Engineer: The target is a phage tail terminator family protein from Clostridiaceae: MVNKIISGISNALYNEFGEGYEIYTQQIEQGLQQPCFLIASLSPSYSLFRDKRYRFQDTIAVQYFPLQVGDYIELNQILYRLFSCLEYITVDGDLIRGANMQGEQTDNILTFKIDFDLFLYDFTKETGMEELEQKTNIME

The starting binder is a nanobody: EVQLVESGGGLVQAGGSLRLSCAASGSISDALKTGWYRQAPGKQRVVVASITKSGRTRYSNSVKGRFTISRDNAKNTVYLQMNSLKPEDTAVYYCWLKYNPIDRYWGQGTQVTVSS

Predicted starting complex, target first:
Amino acid sequence: MVNKIISGISNALYNEFGEGYEIYTQQIEQGLQQPCFLIASLSPSYSLFRDKRYRFQDTIAVQYFPLQVGDYIELNQILYRLFSCLEYITVDGDLIRGANMQGEQTDNILTFKIDFDLFLYDFTKETGMEELEQKTNIME
Amino acid sequence: EVQLVESGGGLVQAGGSLRLSCAASGSISDALKTGWYRQAPGKQRVVVASITKSGRTRYSNSVKGRFTISRDNAKNTVYLQMNSLKPEDTAVYYCWLKYNPIDRYWGQGTQVTVSS
Repeated sequence: MVNKIISGISNALYNEFGEGYEIYTQQIEQGLQQPCFLIASLSPSYSLFRDKRYRFQDTIAVQYFPLQVGDYIELNQILYRLFSCLEYITVDGDLIRGANMQGEQTDNILTFKIDFDLFLYDFTKETGMEELEQKTNIME
Repeated sequence: EVQLVESGGGLVQAGGSLRLSCAASGSISDALKTGWYRQAPGKQRVVVASITKSGRTRYSNSVKGRFTISRDNAKNTVYLQMNSLKPEDTAVYYCWLKYNPIDRYWGQGTQVTVSS
């Protein structure tokens, strides 16, 4: 699930920002080409909820590294676009909605955070008669 | 599965030129980005050059002004023209491409050796 959410976020970023912005999933790459985004899963959890329903929760961070340092106007504009393009992402052909979107500017880097809270069926652990079901809880 | 095959490597004197080619089994015109990495003996792979779907190019500082990346969509091939070669350019050169923003496919590499 984590890798699928990261992929969905990367596609949403590419569709919004285009090929002028590089997208990374690991900070260990030397020589990051700016401007760029770095996507990280911060706190993935997976727990049995009830009746073979599993709850998957994660907070995803998207860091933006600008080409020019000190331009807070650009960072505010990027943040607004992130709120707009990352609220809904596509995972396995399904639209999922994030929640608790937050932005912070520290050391001329924008950090955007978003939570995903999904309910999944694990029908491989039952008789194999139930289907996988995904729900987001962001609209409660 | 996408297969990439590099060619055009070899031994060349310092100051000389080589042209690397990369043939792809998948459509290069559909790729979001294609490019070249190199790996010198005992070192990690490092970026050399890239070209986007729209044709925007980028180069590492060590090769800027000496190397030129290009592609021919009709031949489904990516090229790296390497001029004014230096001994520090000695490495295995890898072609790569992306069809999505984060995953790369790699070739087997071609050896370039620059003698002084």

How does it sit?

Analyst: All structures and outcomes here are computed, with no experiment behind them. Numbering is sequential along each chain. The binder's CDR1 rests Leu32 on the target's helical Tyr14, while Thr52 and Ser54 in CDR2 hydrogen-bond to target Glu19. Binder Lys33 and Lys98 form salt bridges with target Glu22. In CDR3, Pro101 lies against the helix, and Ile102 against the target strand carrying Ile23 and Thr25.

Engineer: Were the binder to carry proline 101 to valine, how would it fare?

Analyst: Likely far worse than the start. Proline nestles against target Ser10, Asn11, Tyr14 and Ile23, whereas the mutant cannot be placed reliably. The rigid ring may hold CDR3 in shape.

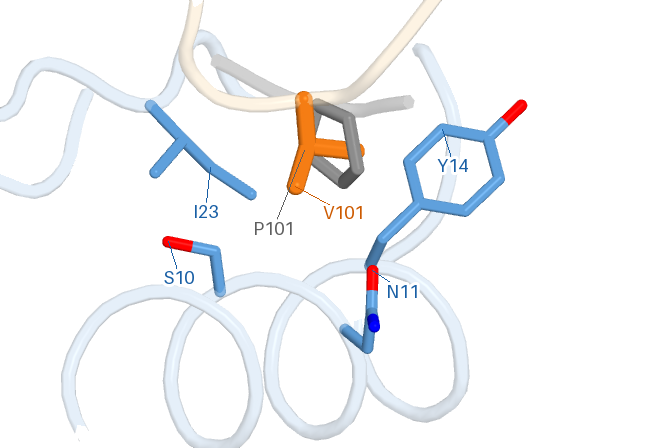
Proline 101 to valine, old side chain gray and new orange, with target Ser10, Asn11, Tyr14 and Ile23 in blue. In every panel, a dashed line is a polar contact in that particular model; the text follows the consensus of the predictions, so the two can differ.

Engineer: Would threonine 52 to tyrosine make the complex more or less stable?

Analyst: More stable, by prediction, so this becomes the running best. Tyrosine still lies against target Glu19 but hydrogen-bonds to Glu22 instead. Binder Arg58 replaces Lys98 in pairing with Glu22, and Ile102 reaches target Ile6 and Ser7.

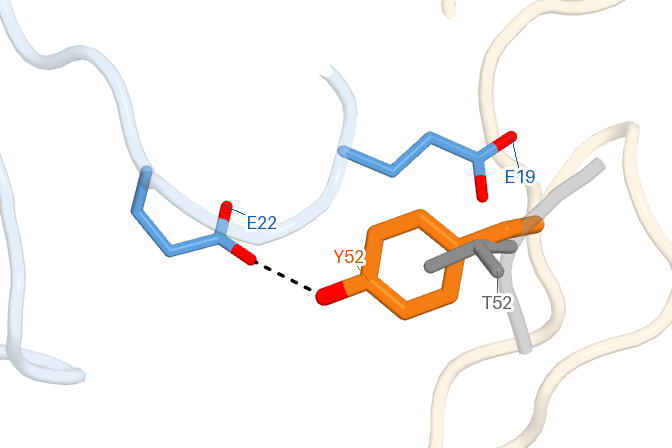
Threonine 52 to tyrosine, with target Glu19 and Glu22.

Engineer: Is complex formation favored by lysine 33 to isoleucine?

Analyst: Favored in the model, and the mutation is carried forward. The salt bridge goes, and isoleucine only grazes target Glu22 and Gln33. Binder Tyr52 and Arg58 also release Glu22, but framework residues Tyr37, Arg45 and Ser50 gain hydrogen bonds to the target loop holding Gly31 and Gln33, which may outweigh those losses.

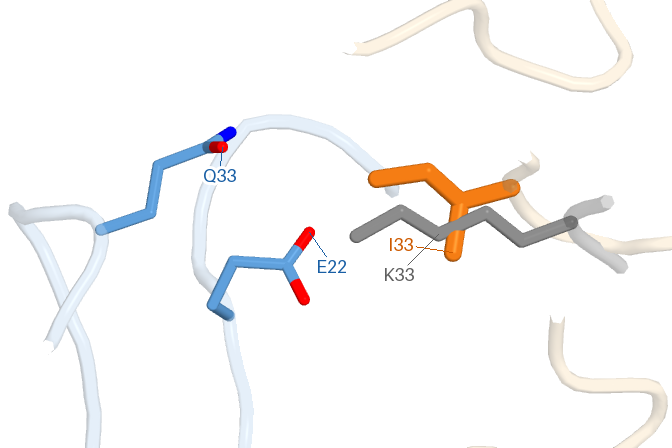
Lysine 33 to isoleucine, with target Glu22 and Gln33.

Engineer: Would you keep or drop arginine 58 to glutamine?

Analyst: Either way; predicted binding hardly shifts, so the running best stands. Both CDR2 side chains lean on target Gln33, and a hydrogen bond to it replaces one to the Gln34 backbone, apparently an even trade.

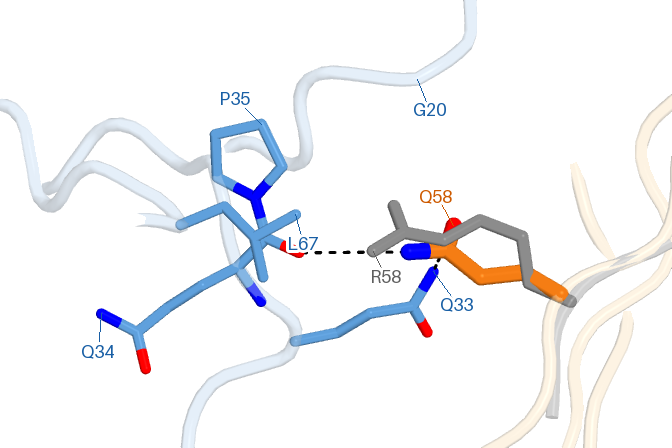
Arginine 58 to glutamine, with target Gly20, Gln33 and Gln34.

Engineer: How would leucine 32 to glutamine fare together with arginine 56 to glutamate?

Analyst: Likely far worse than the running best, with no dependable docking. Leucine covers target Tyr14, while arginine in CDR2 just brushes Gly20. Losing hydrophobic contact could hurt, as could adding an acid near target Glu19, but the effects cannot be separated.

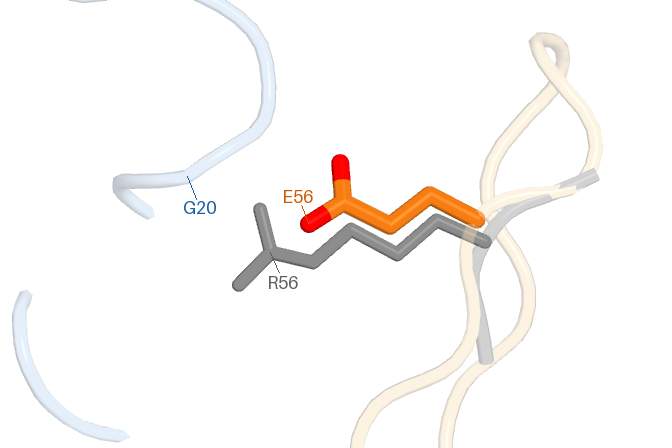
Arginine 56 to glutamate, with target Gly20.

Engineer: If serine 54 to tyrosine went in, what happens to the complex?

Analyst: It is predicted to be far less stable. Serine holds target Glu19 through hydrogen bonds, one involving backbone, and the mutant has no trustworthy placement. A bulky ring probably does not fit there.

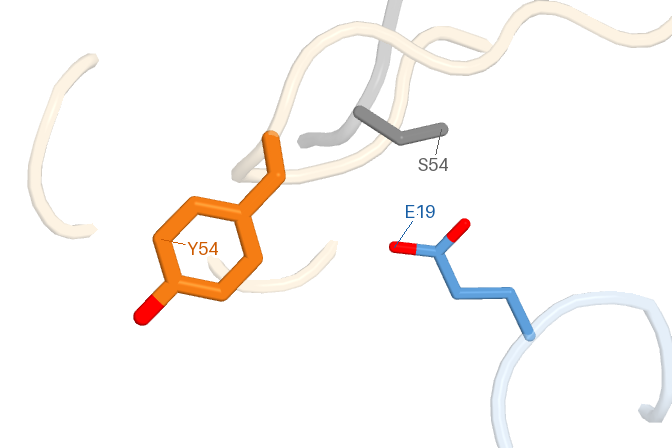
Serine 54 to tyrosine, with target Glu19.

Engineer: Does tyrosine 52 to serine favor or disfavor the complex?

Analyst: It strongly disfavors it, by prediction. In the running best, tyrosine rests on target Glu19 and hydrogen-bonds to its backbone and to Gln33. Serine yields no convincing arrangement, perhaps because it offers too little packing surface.

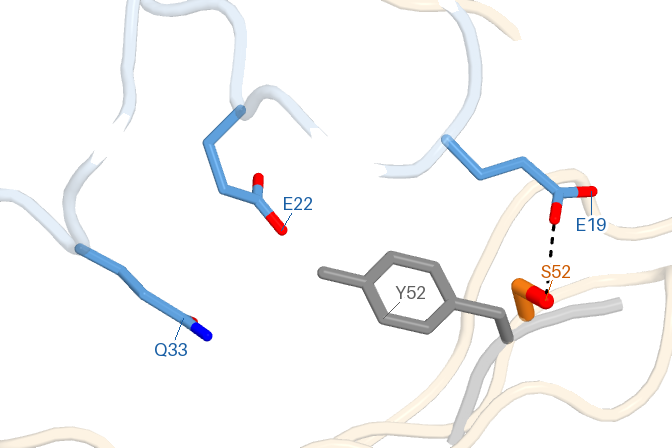
Tyrosine 52 to serine, with target Glu19, Glu22 and Gln33.

Engineer: Keep or drop arginine 58 to phenylalanine plus arginine 104 to lysine?

Analyst: Either would do; expected binding is about level, and both arginines stay. Phenylalanine retains contact with target Gln33 but loses the Gln34 bond. Arg104 in CDR3 engages target Glu22, Ile23 and Tyr24, whereas lysine merely skims Tyr24. New bonds from binder Tyr52 to target Gly20 and Glu22 may compensate.

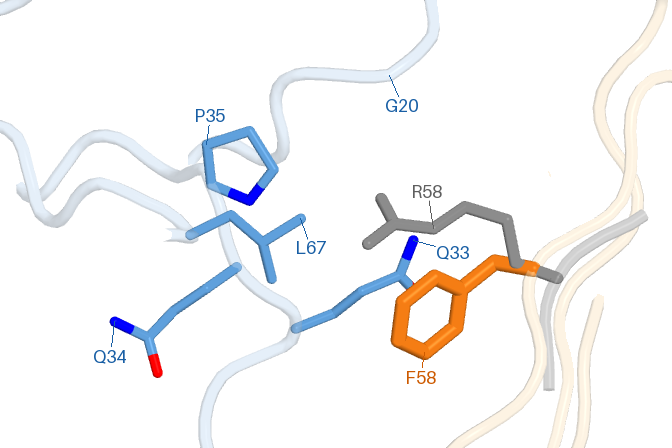
Arginine 58 to phenylalanine, with target Gly20, Gln33 and Gln34.

Engineer: How would a mutant with isoleucine 33 to glutamate and arginine 56 to lysine compare?

Analyst: Likely better, and it becomes the running best. The local contacts don't explain why: glutamate puts a like charge beside target Glu22, and lysine scarcely reaches Glu19. Elsewhere, binder Tyr37 gains a hydrogen bond to target Tyr24, while Tyr52 loses its bond to Gln33. Neither mutation can take the credit alone.

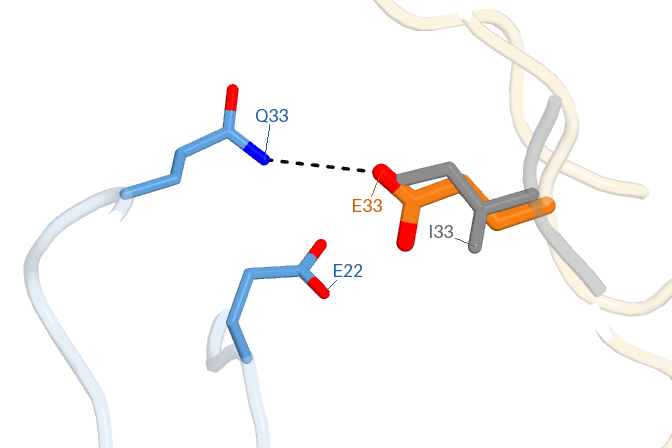
Isoleucine 33 to glutamate, with target Glu22 and Gln33.

Engineer: With lysine 56 to tyrosine, is the complex more or less stable?

Analyst: About equally stable in the model, so lysine remains. Either residue only brushes target Glu19, suggesting a peripheral position.

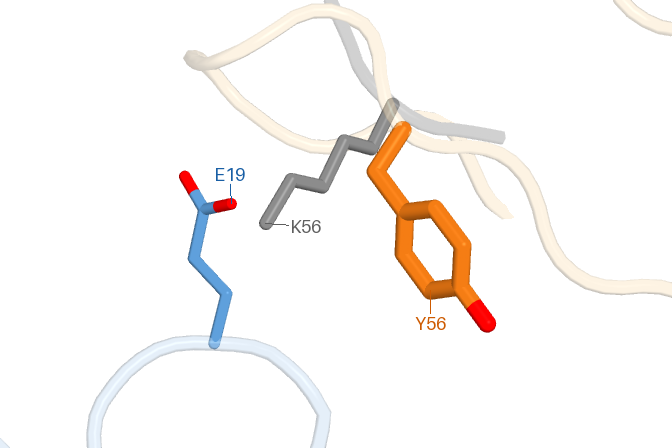
Lysine 56 to tyrosine, with target Glu19.

Engineer: Is binding favored or disfavored by serine 50 to glutamate?

Analyst: Heavily disfavored, as computed. Serine in CDR2 hardly meets target Gln33. Glutamate hydrogen-bonds to it but sits near Glu22, where repulsion is plausible. Binder Tyr37 also loses its bonds to target Tyr24 and Gly31.

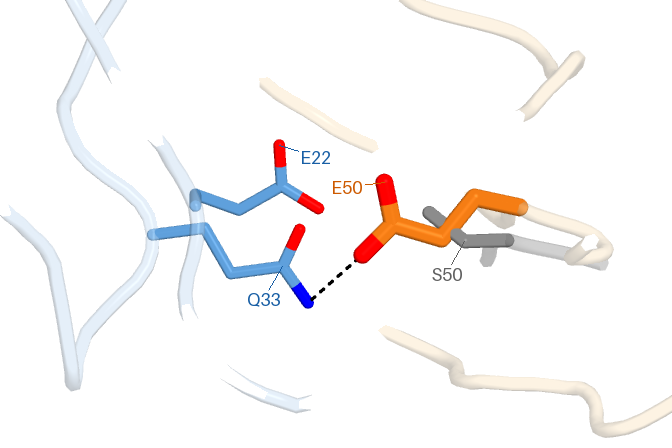
Serine 50 to glutamate, with target Glu22 and Gln33.

Engineer: Would you keep tyrosine 52 to alanine?

Analyst: Drop it; predicted binding suffers badly. Alanine still touches target Glu19 but loses the hydrogen bond to its backbone, and framework contacts with target Tyr24, Gln30 and Gly31 thin out.

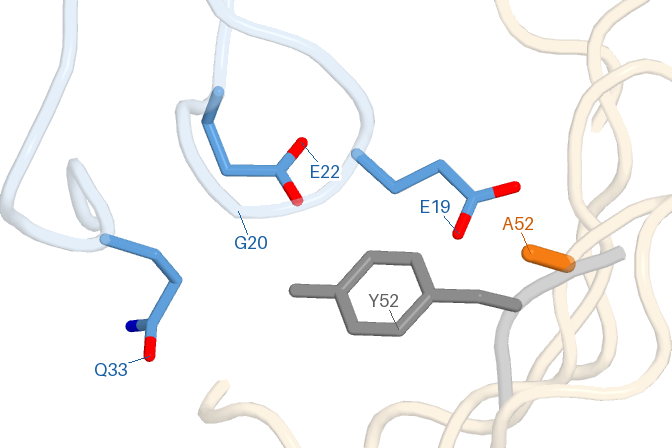
Tyrosine 52 to alanine, with target Glu19, Gly20, Glu22 and Gln33.

Engineer: And how would tyrosine 52 to threonine fare?

Analyst: Likely on par with the running best, which retains tyrosine. Threonine both packs against and hydrogen-bonds to target Glu19, a combination that serine and alanine may be unable to supply. Tyrosine's earlier advantage seems to depend on the surrounding sequence.

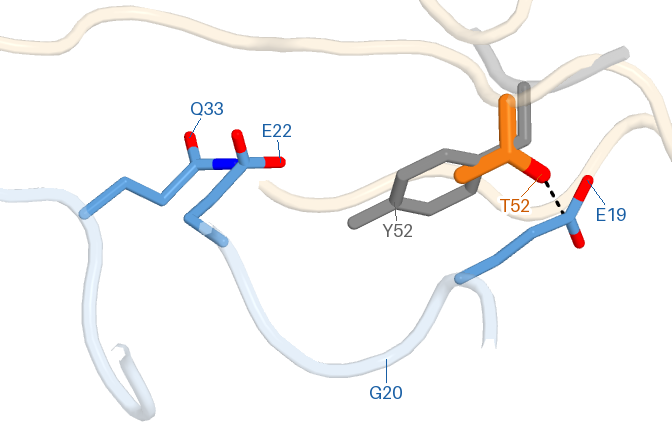
Tyrosine 52 to threonine, with target Glu19, Gly20, Glu22 and Gln33.

Engineer: Would proline 101 to glutamine raise or lower the complex's stability?

Analyst: Lower it, by prediction. Glutamine keeps contact with target Ser10 and Tyr14 and adds Ile23, but binder Leu32 leaves Tyr14, and Ile102 leaves Ser10 and Ile23. Again, proline appears to position its neighbors.

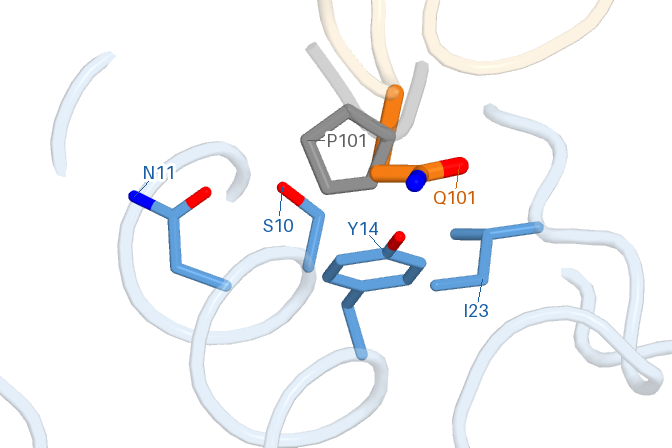
Proline 101 to glutamine, with target Ser10, Asn11, Tyr14 and Ile23.

Engineer: Does arginine 104 to leucine favor complex formation?

Analyst: It is expected to disfavor it greatly. Arginine forms a salt bridge with target Glu22, bonds to the Ile23 backbone and lies against Tyr24; leucine makes no lasting contact. Since lysine is tolerated in the earlier double mutant, positive charge may be what matters.

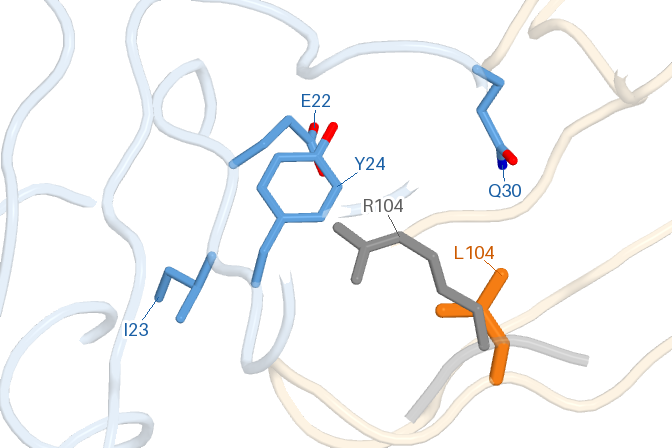
Arginine 104 to leucine, with target Glu22, Ile23, Tyr24 and Gln30.

Engineer: Which design is best overall?

Analyst: The one combining lysine 33 to glutamate, threonine 52 to tyrosine and arginine 56 to lysine. Its interface is confidently modelled, and it is predicted to bind far better than the start: EVQLVESGGGLVQAGGSLRLSCAASGSISDALETGWYRQAPGKQRVVVASIYKSGKTRYSNSVKGRFTISRDNAKNTVYLQMNSLKPEDTAVYYCWLKYNPIDRYWGQGTQVTVSS

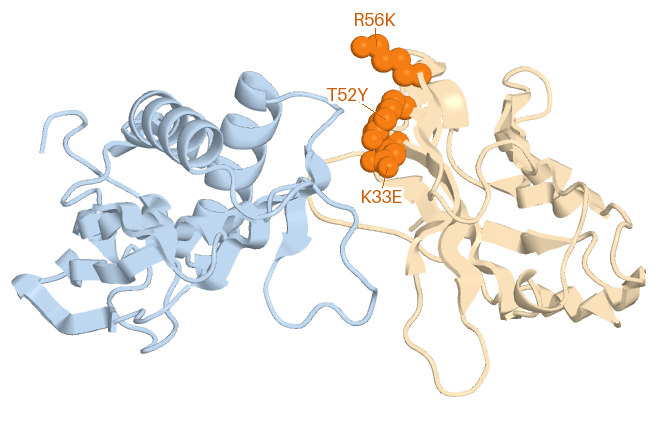
The final complex, target pale blue and binder pale orange, with side chains that differ from the start as orange spheres.

Engineer: What does this target want from a binder?

Analyst: The predictions favor nonpolar Leu32, Pro101 and Ile102 against the target's helix and neighboring strand, and positive Lys98 and Arg104 facing target Glu22. Target Glu19 is best served by small, polar Ser54 and a residue at 52 that both packs and hydrogen-bonds, such as tyrosine or threonine. The framework, including Tyr37 and Arg45, holds the target loop around Gln30 and Gly31.

Binder positions 56 and 58 allow some variety, and 33 needs no salt bridge. The predictions argue against replacing Pro101, adding bulk at 54, shrinking 52 to serine or alanine, or placing an acid at 50 or leucine at 104.